The binder covers a patch of a forkhead box transcription factor from Bacillales where the faces of helices meet short strands and a loop rich in glycine and lysine. Binding here is inferred from calculation, and none of the structures or outcomes has been observed in an experiment.

Target sequence: MRLDLVRKIEFAIKSHGGKATLKEIYDYVEKSFYQLGLDDYKDWKSQVRKHIHMHSSDCDIYRGERDLFYSVEGKGKGIWGLRQSNT

Starting binder, a 125-residue nanobody: QVQLVESGGGSVQAGGSLRLSCVASGDTFIIYWMGWFRQAPGKEREGVAALYTRDGSTYYADSVKGRFTVSLDNAKNTVYLQMNSLKPEDTALYYCAASVESDIAWDDESAYKYWGQGTQVTVSA

In silico complex, binder last:
């Protein structure tokens, strides 16, 4: 389940030209609710944010996972981009 | 845990001003964001203004830029919303909210864990 959510976040960003707002990411993930098993989570948006943050070296909770996402416009905007695969 | 208490709401004629206050208590060290949201009758709740506590950066909805100012008094653990040039469309229930997450969209209400009960602002034509 966690791996599937991370892949959906990557696809959400890719489908928006490589940069997406949290709202765009939430909307994309919501369309995949049954495939991701998110109908059992009452706080699934926090799970989306958690997995973005865990996979972004720009974030306080990052602890060395694959560095997949970057903060496009910095603090407060909620815009995320995809890092290049060579990192 | 964090508790938030709003005050300062009321009725005012268009063009008037109000200042809302939100006092935070409890484990306030964990707060990264203080935000103001509002909900008008028949509308979805929307972000109005927010402040990032670590550097004091402020964020505003386009509809309130230049009229509203959010500020923080760290000594009092109080965030303010100064609302000037009020319009009837500013009529709403205003909520103070706090987030313990650093890397949020300032207006994403799902990221705010703690909420006050709201204070009513009514602006008559």
């Amino acid at each position: 389940m966690r791996l599937d959510l991370v892949r959906k976040i990557e696809f959400a960003i890719k489908s928006h030209g490589g940069k997406a707002t949290l709202k765009e990411i939430y909307d994309y993930v919501e369309k995949s609710f049954y495939q991701l098993g998110l109908d059992d989570y009452k706080d699934w948006k926090s799970q989306v944010r958690k997995h973005i943050h865990m996979h972004s070296s720009d974030c306080d909770i990052y602890r060395g996972e694959r560095d997949l996402f970057y903060s496009v416009e910095g603090k407060g905007k909620g815009i995320w981009g995809l890092r290049q695969s060579n990192t | 845990q964090v508790q938030l208490v709003e005050s300062g709401g009321g009725s005012v004629q268009a063009g008037g001003s109000l200042r809302l206050s939100c006092v935070a208590s409890g484990d306030t060290f964990i707060i990264y964001w203080m935000g103001w949201f509002r909900q008008a009758p028949g509308k979805e709740r929307e972000g109005v203004a927010a402040l990032y506590t670590r550097d004091g950066s402020t964020y505003y909805a386009d509809s309130v830029k230049g009229r509203f100012t959010v500020s923080l008094d760290n000594a009092k653990n109080t965030v303010y919303l100064q609302m000037n040039s009020l319009k009837p469309e500013d009529t709403a229930l205003y909520y103070c909210a706090a987030s313990v997450e650093s890397d949020i969209a300032w207006d994403d209400e799902s990221a705010y864990k703690y909420w006050g009960q709201g204070t009513q602002v009514t602006v008559s034509a």

Numbering runs sequentially along each chain, without an antibody scheme. At the start, the binder's W33 (CDR1), Y52 and Y59 (CDR2) lie against the target's K75–G76 loop. In CDR3, E101, D108 and S110 gather around target R49, while S102 and D103 reach target D60, K75 and their surroundings. Each design is made from the best so far, called the parent, and compared with it.

How do Y52→I, E101→G, A105→Y and D108→N affect recognition of the target?

Prediction: Recognition suffers greatly. No reliable complex emerges. In the parent, binder E101 and D108 form salt bridges with target R49, and neither glycine nor asparagine supplies that charge. Losing Y52's ring beside target K75, or crowding the loop near A105, could also contribute.

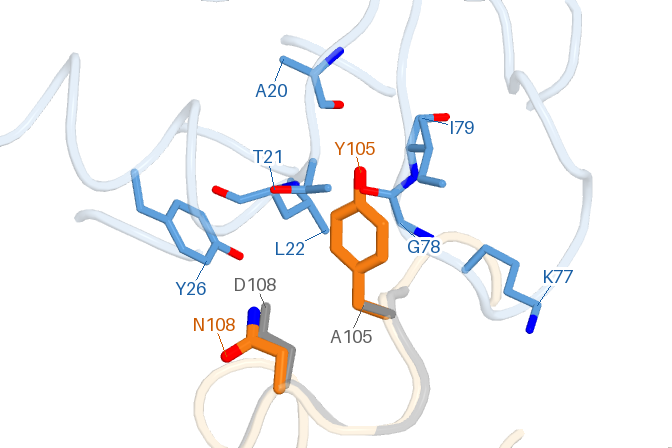
D108→N and A105→Y overlaid on the parent's pose near target L22, Y26 and K77, with old side chains gray, new ones orange and target residues blue. These views use one predicted model apiece and draw its polar contacts as dashes; the text counts only contacts that most of the models share.

What is the binding consequence of D103→Y with I104→V?

Prediction: Enhanced binding, and this design becomes the parent. Binder D103 forms a salt bridge with target K75 but sits near the like-charged D60. Tyrosine keeps the contacts with target H53, C59 and W80, extends to S71 and G74, and hydrogen-bonds to the D58 backbone. V104 gains backbone hydrogen bonds with target K75 and G78. A better-filled hollow and less repulsion plausibly outweigh the lost salt bridge and the hydrogen bonds that binder Y59 and S102 give up, though the mutations are not tested separately.

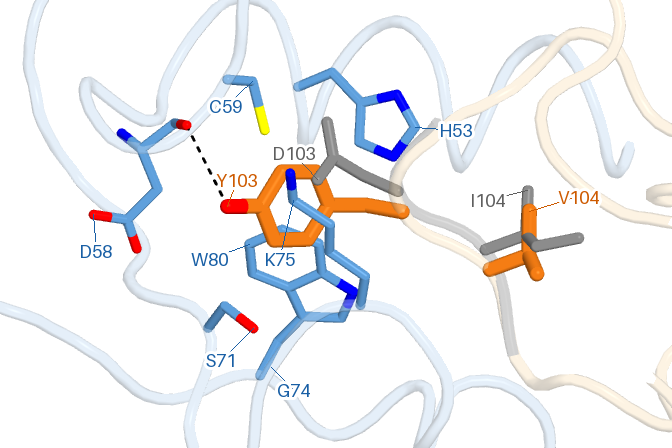
D103→Y and I104→V with target H53, D58, C59, K75 and W80.

Is the S102→P, Y103→D variant affinity-enhancing, affinity-reducing or neutral?

Prediction: Strongly affinity-reducing. Aspartate regains the salt bridge with target K75 but returns negative charge beside D60 and loses touch with S71, G74 and W80. Proline adds contacts with target D60 and K75, yet binder V104 loses its backbone bonds. The ring at 103 may help seat its neighbour.

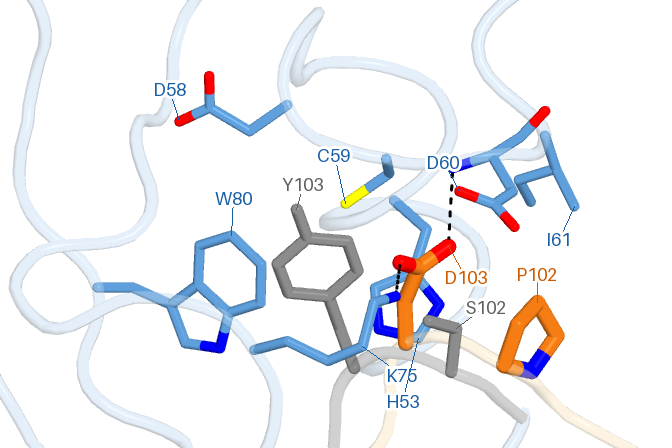
Y103→D and S102→P with target H53, D60, K75 and W80.

Do Y52→D, S102→P, Y103→E and V104→G make a better, worse or equivalent binder?

Prediction: A far worse binder, with no dependable placement. Acids replace the rings that flank target K75, and glutamate could be repelled by target D58 and D60. Proline and glycine may also reshape the stretch of CDR3 that bonds to the target loop.

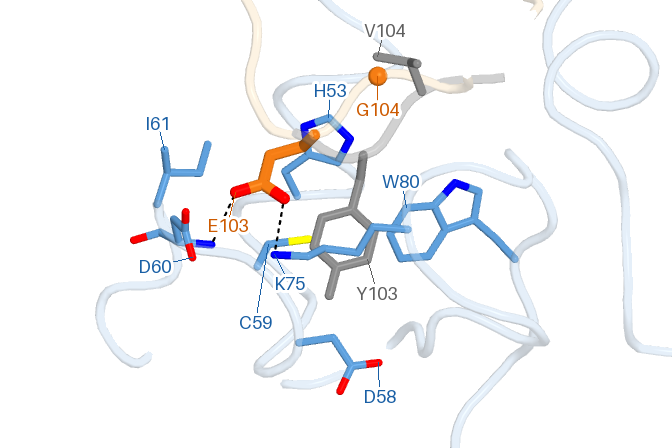
Y103→E and V104→G with target H53, D58, D60 and K75.

What happens to recognition with Y52→R and Y103→L?

Prediction: Recognition falls sharply, and the model cannot settle on a complex. Arginine brings positive charge to a position beside target K75. Leucine lacks both tyrosine's flat ring and a hydroxyl to reach the target D58 backbone. Either change could be responsible.

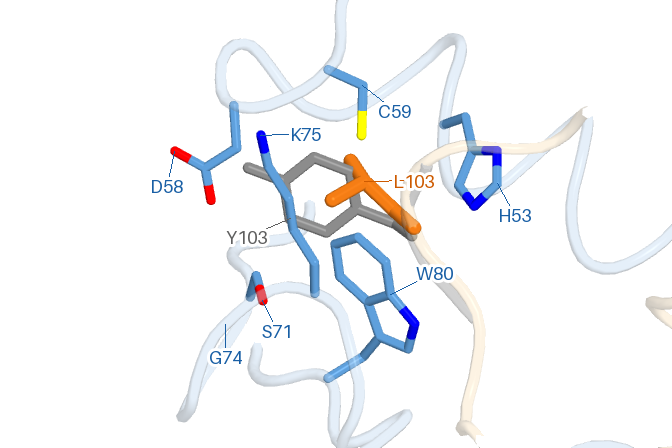
Y103→L overlaid on the parent's pose among target H53, D58, K75 and W80.

How would you summarise binding after Y59→H, Y103→F, V104→Y and D108→F?

Prediction: Greatly reduced binding, without a trustworthy structure. Phenylalanine at 108 cannot reproduce aspartate's bonds to target Y26 and R49, and at 103 it lacks the hydroxyl. Tyrosine at 104 may crowd the target loop, against which binder Y59 also rests.

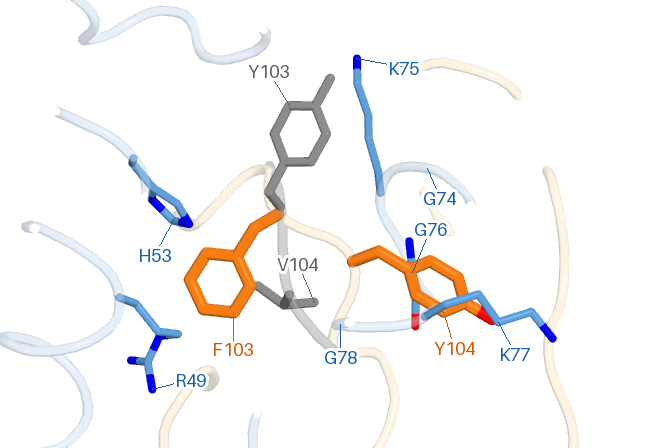
Y103→F and V104→Y overlaid on the parent's pose near target H53 and K75–G78.

How should F29→S, Y32→G, V100→T and W106→F be classed for affinity?

Prediction: Affinity-enhancing, and all four mutations pass into the new parent. Binder positions 29 and 100 have no lasting target contact before or after, and 32 loses only a glancing one with target D60. F106 keeps tryptophan's backbone hydrogen bond to target G76. The contacts do not explain the gain.

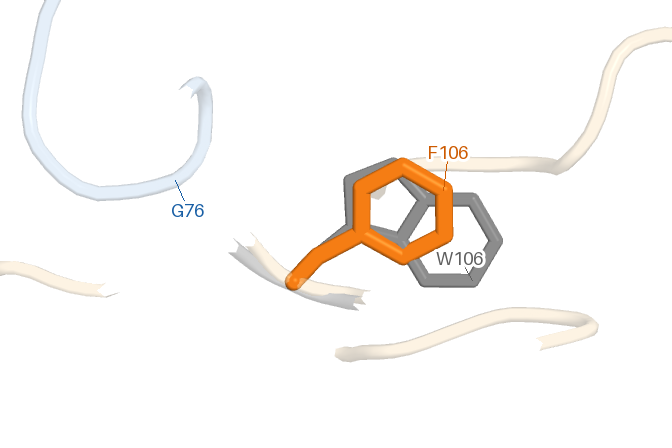
W106→F beside target G76.

Is the binder better, worse or equivalent with W33→E, Y52→W, E101→T and Y103→L?

Prediction: Much worse, with no credible binding geometry. The design removes W33's broad surface from target K75 and G76, E101's charge from target R49, and Y103's ring from its hollow, while enlarging residue 52. The damage cannot be assigned to one site.

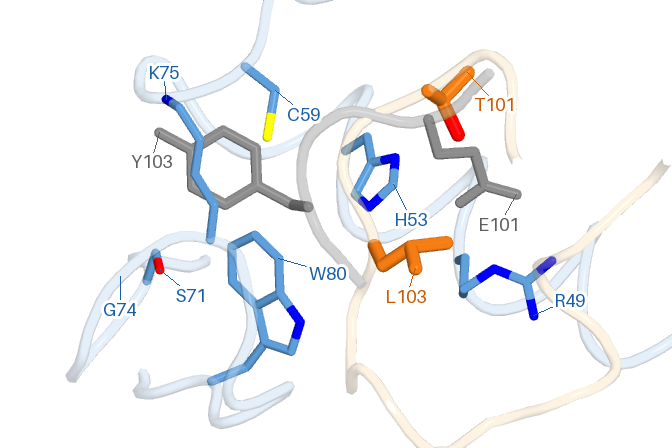
Y103→L and E101→T overlaid on the parent's pose near target R49, H53 and W80.

How well is the target recognised after Y59→H, S102→T, Y103→F and F106→L?

Prediction: Recognition suffers badly. Binder H59 and T102 keep much the same contacts as their predecessors. F103 still occupies the hollow but loses the hydrogen bonds with target D58 and H53, and L106 loses the backbone bond to target G76. This suggests that ring contact alone is insufficient, although the losses at 103 and 106 cannot be separated.

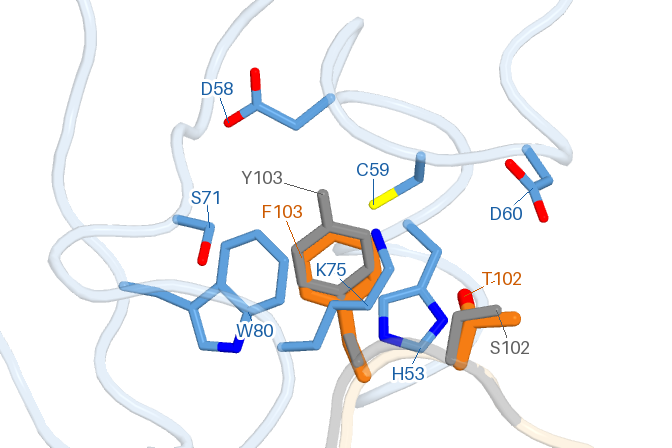
Y103→F and S102→T with target H53, D58, D60 and W80.

What do S102→F and Y103→D mean for binding?

Prediction: Much reduced binding. F102, like serine, only grazes target D60 and K75. D103 recovers its salt bridge to K75 but covers less of the hollow, and binder V104 trades its backbone bonds with target K75 and G78 for a bond with G76. The earlier aspartate variant loses the same bonds, which points to position 103.

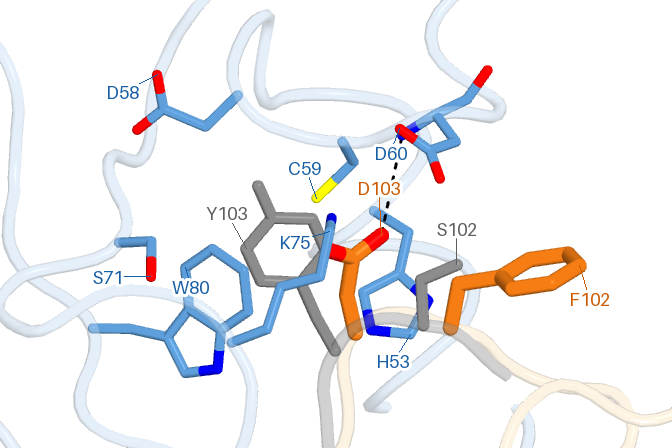
Y103→D and S102→F with target D58, D60, K75 and W80.

Do Y59→F, S102→D, V104→A and D108→N raise affinity, lower it or leave it unchanged?

Prediction: They lower it steeply, leaving the binder's position uncertain. D102 puts an acid near target D60, and N108 gives up the charge that pairs with target R49. Trimming binder residues 59 and 104 may also loosen the fit against the target loop.

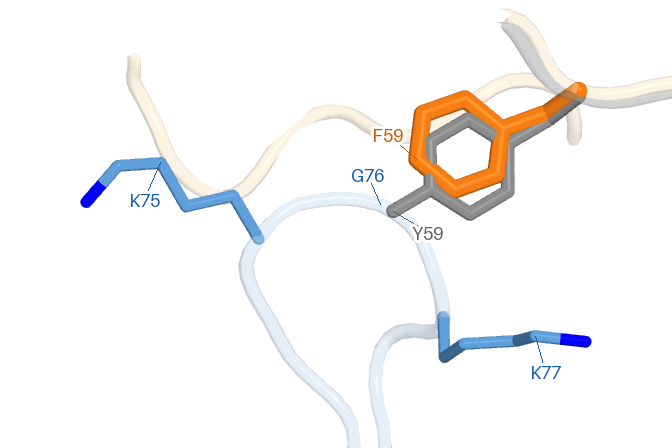
Y59→F overlaid on the parent's pose beside target K75, G76 and K77.

How does the binder with E101→W and V104→H compare with its parent?

Prediction: It is far worse. Tryptophan spreads over target S46, R49, K50 and H53 but forfeits the R49 salt bridge. Histidine keeps the backbone bond to target K75 and loses that to G78. Extra surface contact apparently fails to replace these polar interactions.

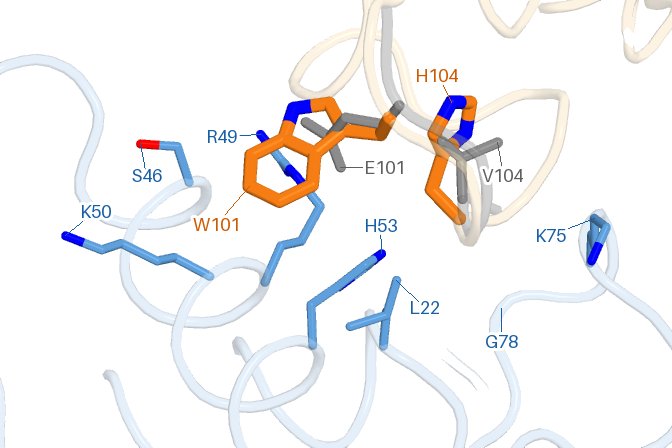
V104→H and E101→W with target R49, H53, K75 and G78.

What effect do Y52→F and Y103→I have on recognition?

Prediction: Recognition suffers. F52 still rests against target K75. I103 keeps its backbone bond with target H53, but no longer lies against H53 or G74 or hydrogen-bonds to D58. A new salt bridge from binder R54 to target D60 does not rescue the design. The poorer fit at 103 is the likelier cause.

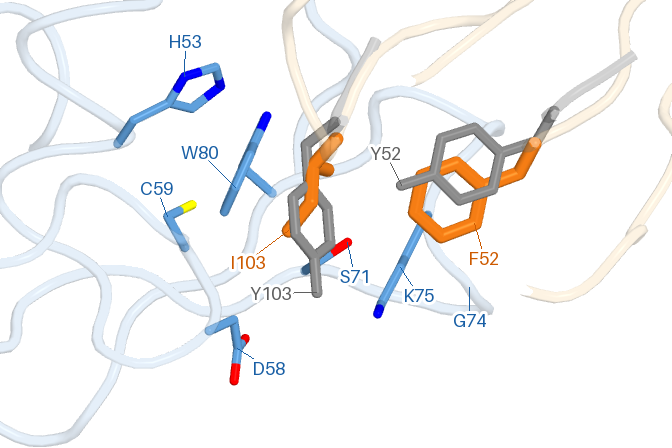
Y103→I and Y52→F with target H53, D58, G74 and K75.

What is the consequence for binding of Y52→G, V104→P, A105→P and S110→T?

Prediction: Severely reduced binding, with no convincing pose. Proline has no backbone NH to donate, and consecutive prolines could distort CDR3 where it bonds to target K75 and G78. Glycine also strips away the ring beside K75, while threonine adds bulk near target R49.

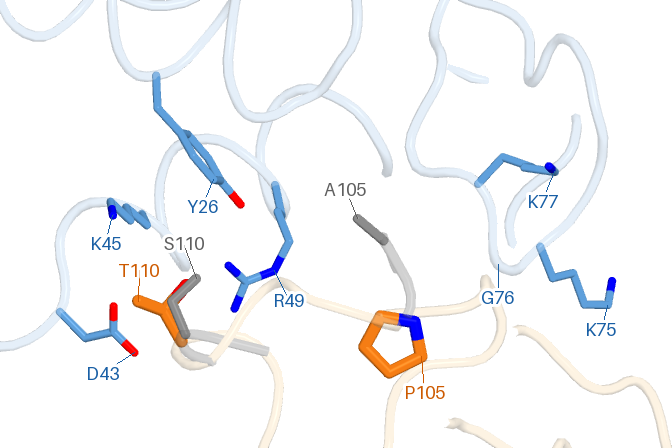
S110→T and A105→P overlaid on the parent's pose near target K45, R49 and G76.

Which affinity class fits E101→D, S102→Q, A105→M and D108→E?

Prediction: Affinity-reducing. Both acids keep their salt bridges with target R49, Q102 hydrogen-bonds to the target D60 backbone, and M105 settles against target K77 and G78. However, the shorter D101 lies less closely against R49, and binder S110 loses contact with target K45. Side-chain length may matter alongside charge, but the contacts give no clear explanation.

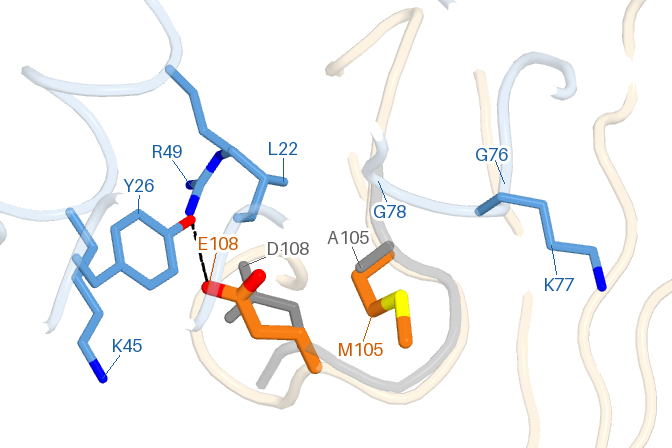
D108→E and A105→M with target Y26, R49, K77 and G78.

Do Y52→W and E101→S give a better binder, a worse one or an equivalent one?

Prediction: A much worse binder. Tryptophan maintains tyrosine's contact with target K75, whereas the short, neutral serine no longer engages target R49. The missing salt bridge is the most evident explanation, though a cost from the larger ring remains possible.

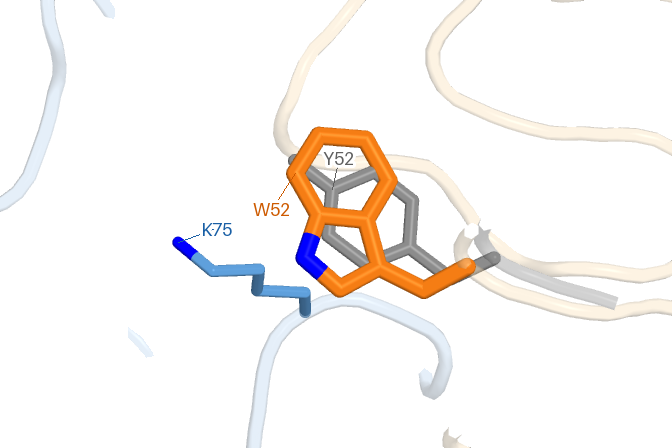
Y52→W beside target K75.

How does recognition change with Y52→T, Y59→K, S102→Q and S110→T?

Prediction: Recognition suffers heavily, and the binder adopts a different pose. Its residues 52, 59 and 102 leave the target, while T110 meets target L3 and K8 in place of K45 and R49. Removing both CDR2 rings and introducing lysine beside a lysine-rich loop may destabilise the original arrangement.

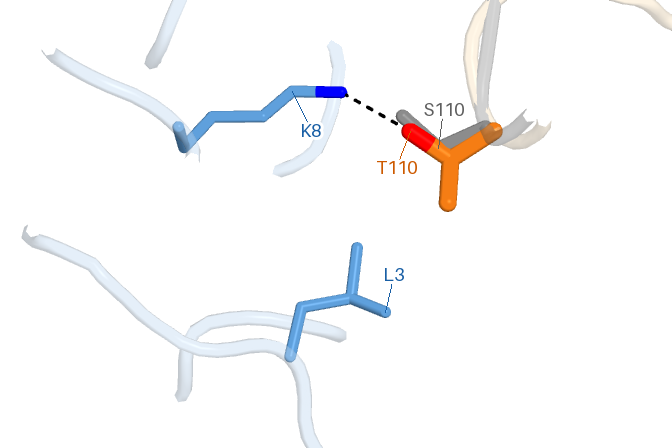
S110→T with target L3 and K8, the parent binder superimposed on the variant's pose.

What becomes of binding with V104→I, F106→W, D108→G and S110→T?

Prediction: Reduced binding. The restored I104 and W106 keep the backbone bonds to the target loop, so those bonds do not require valine or phenylalanine. G108 abandons target Y26 and R49, and T110 touches target K45 but no longer hydrogen-bonds to R49. Weaker engagement of that arginine probably contributes.

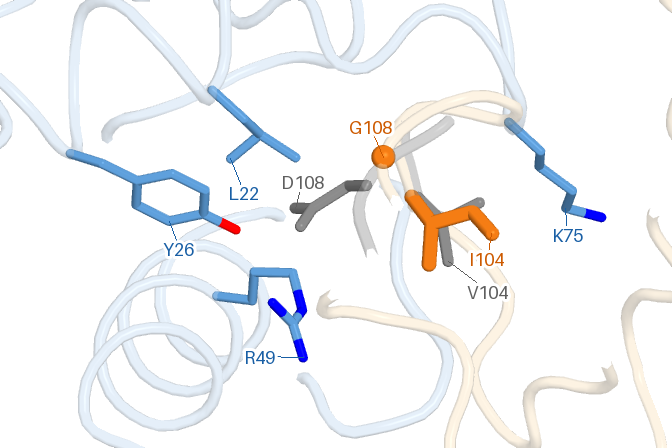
V104→I and D108→G with target L22, Y26, R49 and K75.

Are Y52→F, F106→Q, D108→L and A111→H together affinity-enhancing, affinity-reducing or neutral?

Prediction: Markedly affinity-reducing, and no well-defined complex forms. Leucine cannot make aspartate's polar bonds to target Y26 and R49, and histidine at 111 may crowd R49. The changes at 52 and 106, beside target K75 and G76, could add to the loss.

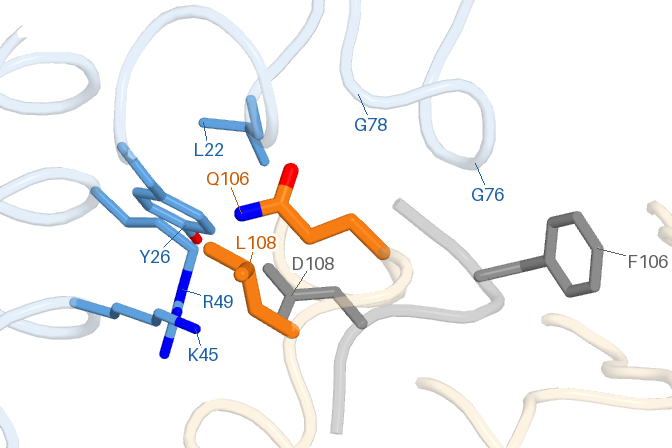
D108→L and F106→Q overlaid on the parent's pose near target Y26, R49 and G76.

The best design overall carries F29→S, Y32→G, V100→T, D103→Y, I104→V and W106→F. It is predicted to bind far better than the starting nanobody, with moderate confidence in the modelled interface.

Final sequence: QVQLVESGGGSVQAGGSLRLSCVASGDTSIIGWMGWFRQAPGKEREGVAALYTRDGSTYYADSVKGRFTVSLDNAKNTVYLQMNSLKPEDTALYYCAASTESYVAFDDESAYKYWGQGTQVTVSA

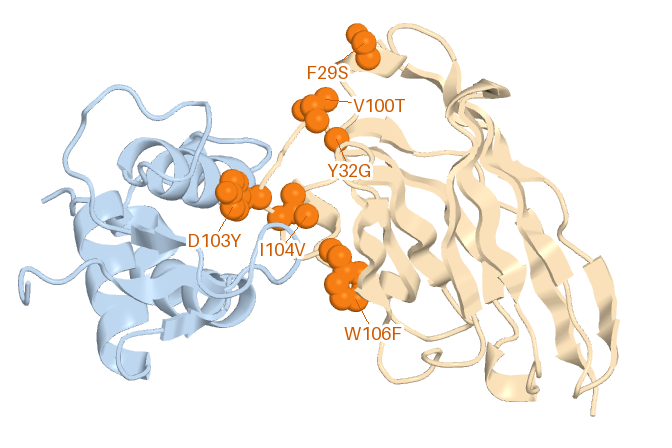
The whole final complex, with the target pale blue, the binder pale orange and side chains that differ from the start as orange spheres.

For this target, the predictions favor tyrosine at binder position 103, filling the hollow lined by target H53, D58, C59, S71, G74, K75 and W80 and hydrogen-bonding to the D58 backbone. Every design that replaces it fares worse, though each carries other mutations too. Around target R49, they favor glutamate at binder 101, aspartate at 108, which also bonds to target Y26, and a small hydrogen-bonding serine at 110.

Along the target's K75–G78 loop, the predictions favor the binder's aromatic W33, Y52 and Y59, together with a CDR3 backbone able to make hydrogen bonds at 104 and 106. Valine and phenylalanine serve there in the best design. The changes to avoid are removing the acids beside target R49, placing acids near target D58 and D60, adding positive charge beside the loop's lysines, and putting proline or bulky rings at binder 104. Additional contacts are not expected to help if they come at the expense of these salt bridges and backbone bonds.